Student: A tryptophan on a strand sits in the site we are aiming at on RsfS, the ribosomal silencing factor of Shigella flexneri.

The target is: MQGKALQDFVIDKIDDLKGQDIIALDVQGKSSITDCMIICTGTSSRHVMSIADHVVQESRAAGLLPLGVEGENSADWIVVDLGDVIVHVMQEESRRLYELEKLWS

The starting minibinder is: SLEEAFRLSEDEDATVQEFIEALETIAEALEGISKERSELTRRMAEFLKEMKEKFPGLARLVGRIFIRIAKKMAQ

Modelled complex:
Amino acid sequence: MQGKALQDFVIDKIDDLKGQDIIALDVQGKSSITDCMIICTGTSSRHVMSIADHVVQESRAAGLLPLGVEGENSADWIVVDLGDVIVHVMQEESRRLYELEKLWS
Amino acid sequence: SLEEAFRLSEDEDATVQEFIEALETIAEALEGISKERSELTRRMAEFLKEMKEKFPGLARLVGRIFIRIAKKMAQ
């Protein structure tokens, strides 16, 4: 599972646990196959952790092992590297502070 | 060198500072190809400088990801 199918899969898993303000960014600007960052907001450390864990566990169940996971200790901001898709699950404060999506504006 | 910068995405021992320097090297190489992509790559480096202060472990993963993106932009 890769590309657009992986993007749709990840958004669905975030939605399962009611992740908020989901955006998908095309980080290369190409029209065919694109690397994508998906950013969403969790309302607490527990919610951030639950969303990230759901994405990780469901990806593993679908046969896609994450290449990396970081940020679980504090759960202010967790990053899950799935290759074609990079998932950022952030509390509102971290999301506003770093404005990751503005890198591409 | 540019090739050394690209290889850092596969280096388990690379530091955040090495990722920052690599992104700056790639950005410099991109100046002749795409001013827009060069500027994006420099913003990635600046972002890591800020990120490493509060989230050093996360910054290592994000830095590796940024090199991967920058490499694709240079191809």

How do they meet?

Tutor: Every structure and outcome we discuss is a computer prediction, not a measurement. That tryptophan, target W77, touches binder F47 and M51 in helix 3, F55 in the following loop, and L58 in helix 4. Farther along helix 4, R68 and K72 form salt bridges with target D81 and D35.

Student: What do the binder substitutions R68Y and I69W do?

Tutor: They are predicted to be severely damaging. I69 touches target V27, whereas the tryptophan reaches target I33, D35, M37, I86 and W104. However, Y68 loses the bridge to target D81, and binder L61 leaves target G68 and V69. These losses may outweigh the added packing.

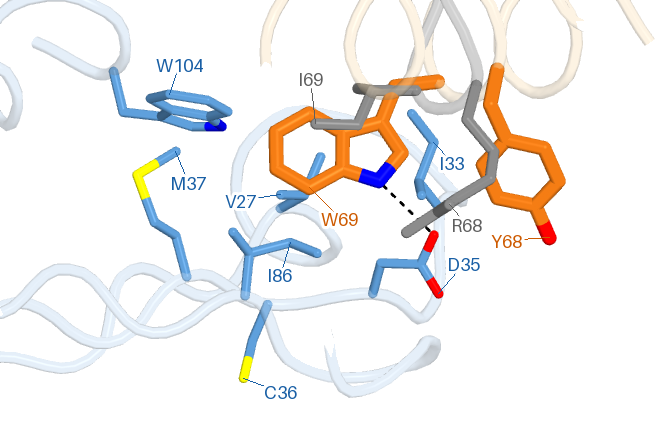
I69W and R68Y near target V27, D35 and W104, with old side chains gray, new ones orange and target residues blue. Each close-up shows one of several predicted models, with close polar atoms joined by dashes; the text follows the consensus of the predictions, so the two can differ.

Student: What about F55K?

Tutor: Predicted binding is stronger, and this mutant becomes the running best. The phenylalanine rests against target W77 and Y98. Lysine keeps Y98, hydrogen-bonds to target S74 and forms a salt bridge with target D76. Its long stem and charged tip seem to suit this partly aromatic, partly polar edge.

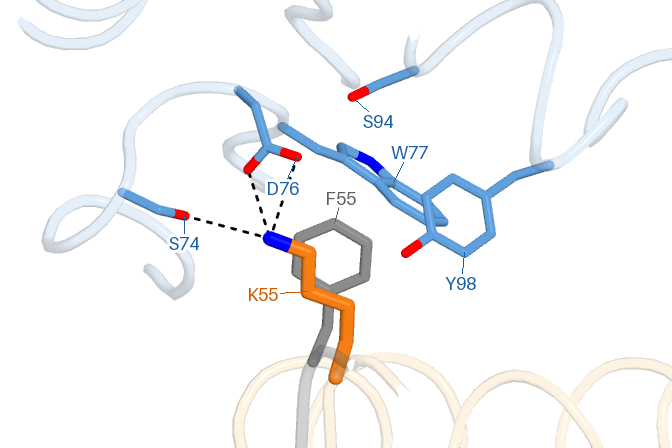
F55K with target S74, D76, W77 and Y98.

Student: And F47M with L61N?

Tutor: Predicted binding is far weaker. Binder F47 normally lies against target W77, Y98, L100 and L103, while binder L61 covers target G68, V69, E70 and V79. The mutant cannot be placed reliably, so its contacts are unknown. Disturbing two nonpolar anchors is a plausible cause.

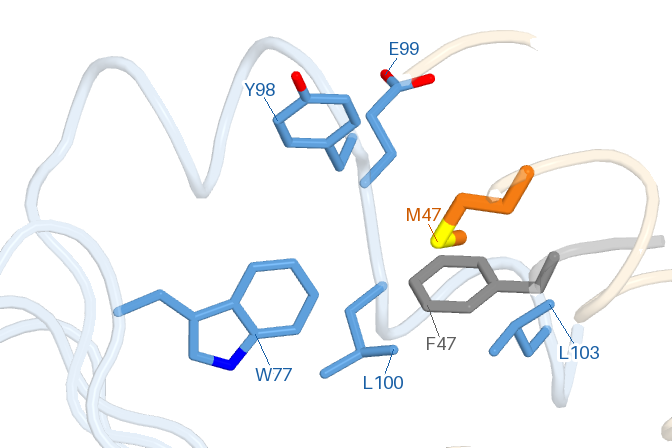
F47M with target W77, Y98, L100 and L103.

Student: How do K35E and L58P fare?

Tutor: They are predicted to be tolerated, with no real gain, and are not kept. Binder position 35, in helix 3, has no lasting target contact either way. Proline touches target E70, W77 and V79 just as leucine does, which may explain the tie.

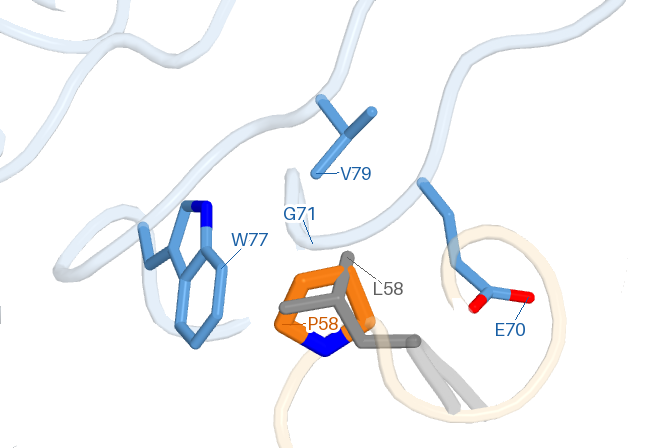
L58P with target E70, W77 and V79.

Student: Suppose L58P comes with K54R, G57P and M73L?

Tutor: Predicted binding is about the same, so the running best stands. R54 adds target L97, P57 meets target G71, and L73 only grazes target Q28. Binder K55 loses its bonds to target S74 and D76, so gains and losses may cancel.

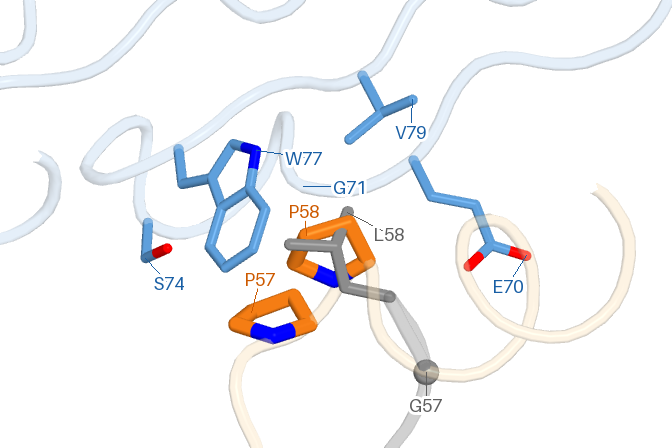
L58P and G57P with target E70, G71, W77 and V79.

Student: What happens with R43K and L58I?

Tutor: The pair is predicted to be slightly advantageous and joins F55K in the running best. In helix 3, K43 gives up arginine's hydrogen bond to the backbone of target L103. I58 keeps leucine's partners and adds target G71, while binder V62 reaches target V79. Closer packing may repay the lost bond.

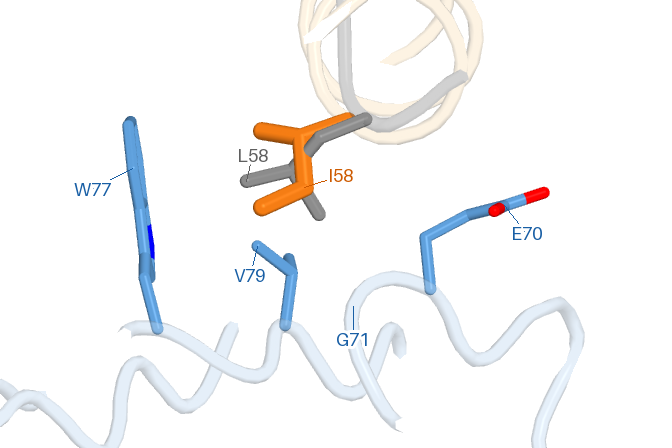
L58I with target E70, G71, W77 and V79.

Student: And K55R, I58L, L61Y and R68H together?

Tutor: They are predicted to be severely damaging, and no dependable bound arrangement emerges. Leucine has already served at binder position 58, so suspicion falls on the others. They could disturb the bridges to target D76 and D81 or crowd the target strand around G68.

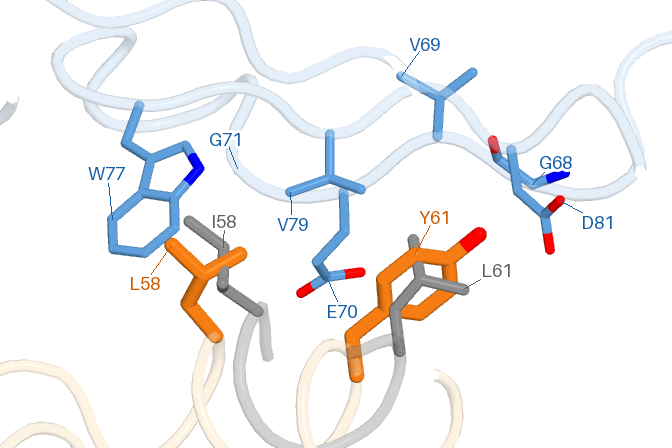
L61Y and I58L with target G68, E70, W77 and V79.

Student: What does R37K do alone?

Tutor: Predicted binding is essentially unchanged, and the substitution is set aside. Both side chains put a positive charge from helix 3 near target K30, so any repulsion presumably persists.

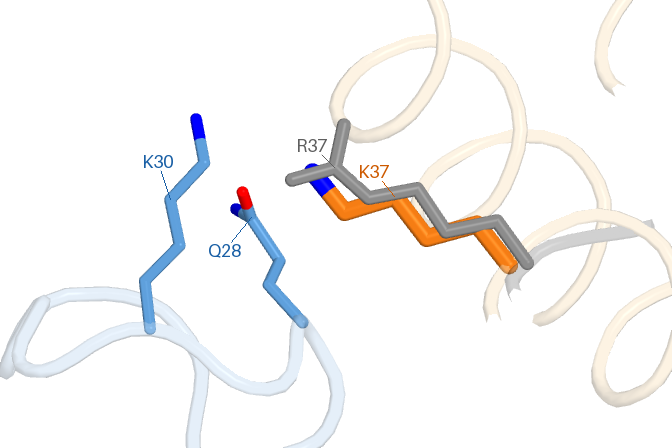
R37K with target Q28 and K30.

Student: How about K55V, G57E, L61Y and M73N?

Tutor: This mutant's predicted binding is much weaker. V55 still touches target Y98 but loses S74 and D76, and E57 brings negative charge near target E70. Y61 hydrogen-bonds to target D81 but leaves V69 and V79, while N73 bonds to the backbone of target G29. The new bonds apparently cannot cover the losses.

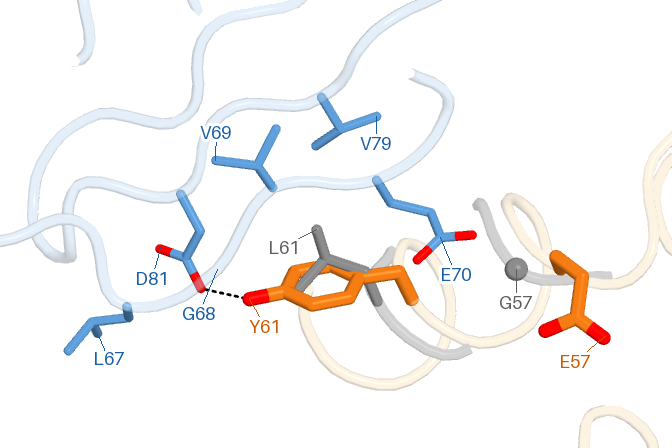
L61Y and G57E with target G68, E70, V79 and D81.

Student: What about E12P?

Tutor: It is predicted to be tolerated, without benefit, and is not carried forward. This binder loop position stays out of steady contact with the target as either residue.

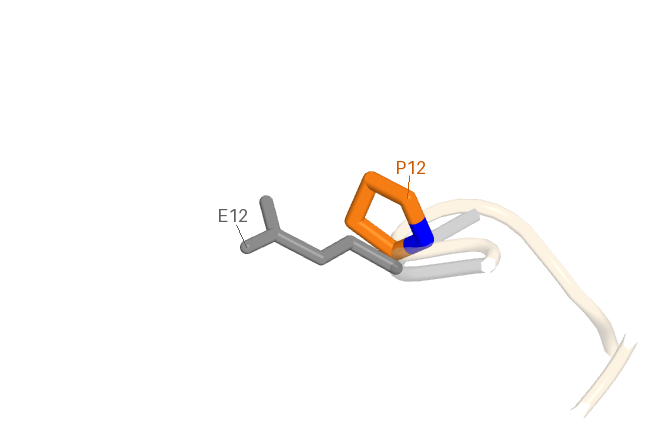
E12P, with no target residue near enough to draw.

Student: And R68M with K72S?

Tutor: Predicted binding is weaker. M68 finds target I33, and S72 hydrogen-bonds to target S31, but their salt bridges to target D81 and D35 are gone. Binder R64 picks up D81, apparently without making up the difference.

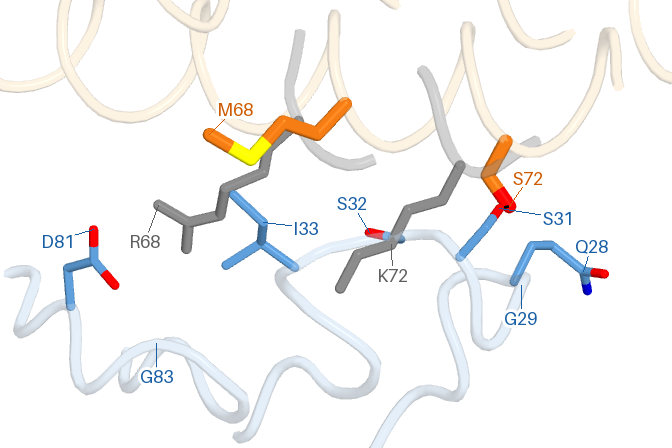
K72S and R68M with target S31, S32, I33 and D81.

Student: What do G57P and M73L do as a pair?

Tutor: They are predicted to be damaging. P57, like glycine, only brushes target E70. L73 loses methionine's contact with target Q28, and binder K72 leaves Q28 too, which may matter. Both substitutions appear in an earlier tolerated mutant, so their effect seems to depend on their neighbors.

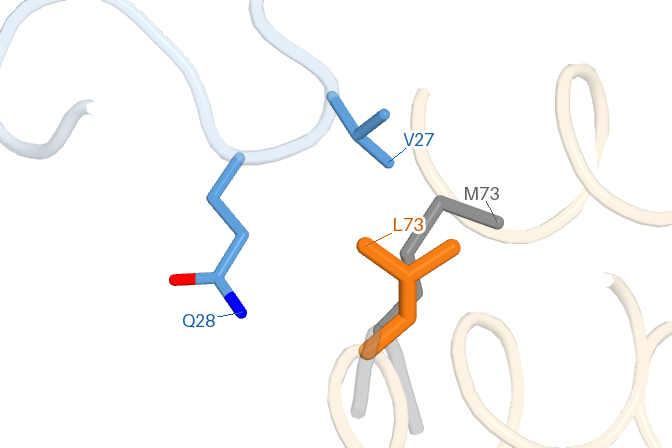
M73L with target V27 and Q28.

Student: How do R37D and K55L fare?

Tutor: Weaker binding is predicted. D37 removes the like charge near target K30 but finds no stable partner. L55 lies against target W77 and Y98, as the original phenylalanine does, and giving up the bonds to target S74 and D76 is the likely cost.

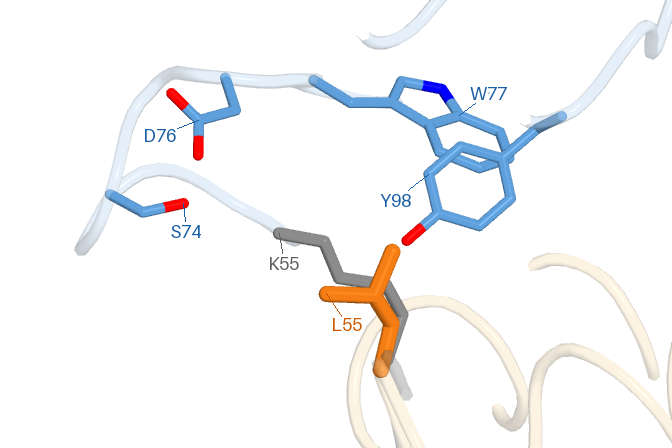
K55L with target S74, D76, W77 and Y98.

Student: What about R37K, E50R, I67V and M73Y?

Tutor: This combination is predicted to be advantageous and becomes the running best. Near the end of helix 4, Y73 retains methionine's contact with target Q28 and adds hydrogen bonds to target W104 and the V27 backbone. K37 and R50 only skim target Q28 and Y98, and binder position 67 remains without a steady partner. Tyrosine is the likeliest contributor, though no mutant isolates it.

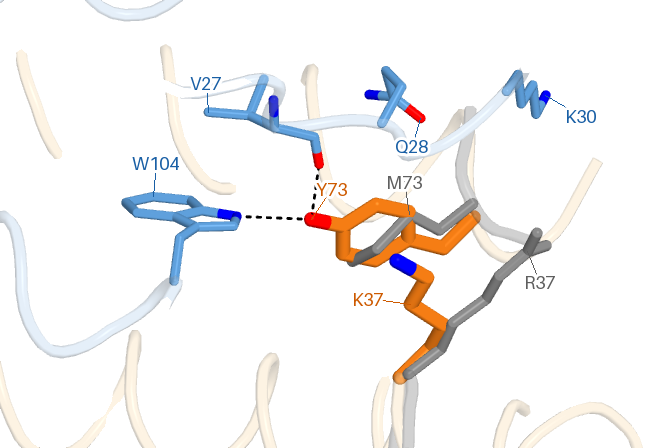
M73Y and R37K with target V27, Q28, K30 and W104.

Student: Which design is best overall?

Tutor: That one, with far stronger predicted binding than the start. It carries R37K, R43K, E50R, F55K, L58I, I67V and M73Y.

Its sequence is: SLEEAFRLSEDEDATVQEFIEALETIAEALEGISKEKSELTRKMAEFLKRMKEKKPGIARLVGRIFVRIAKKYAQ

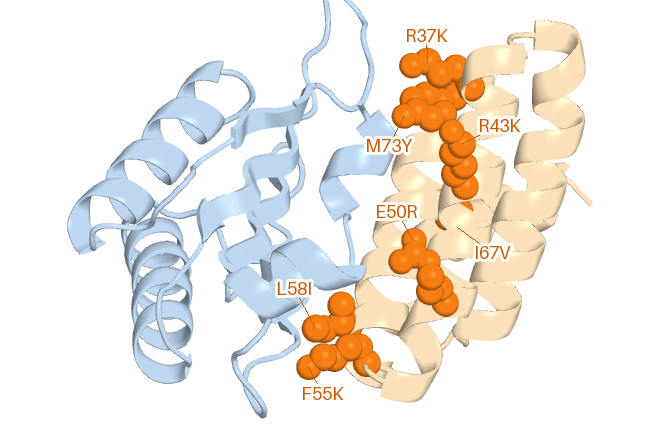
The final complex, with the target pale blue, the binder pale orange and side chains that differ from the start as orange spheres.

Student: So what does this target want from a binder?

Tutor: The predictions favor a nonpolar center with polar partners around it. Binder L40, M44, F47, M51 and F66 cover the patch formed by target W77, Y98, L100, L103 and W104. Aliphatic side chains at binder positions 58, 61, 62 and 65 lie across the target's strands.

At the rim, they favor positive charges at binder positions 55, 68 and 72, facing target D76, D81 and D35, and probably a hydrogen-bonding aromatic at binder position 73. Lysine at 55 has the cleanest support, since it helps as a lone substitution.

They disfavor removing those charges, putting an acid beside target E70, or replacing binder L61 with asparagine or tyrosine, although each of these warnings rests on mutants with several substitutions.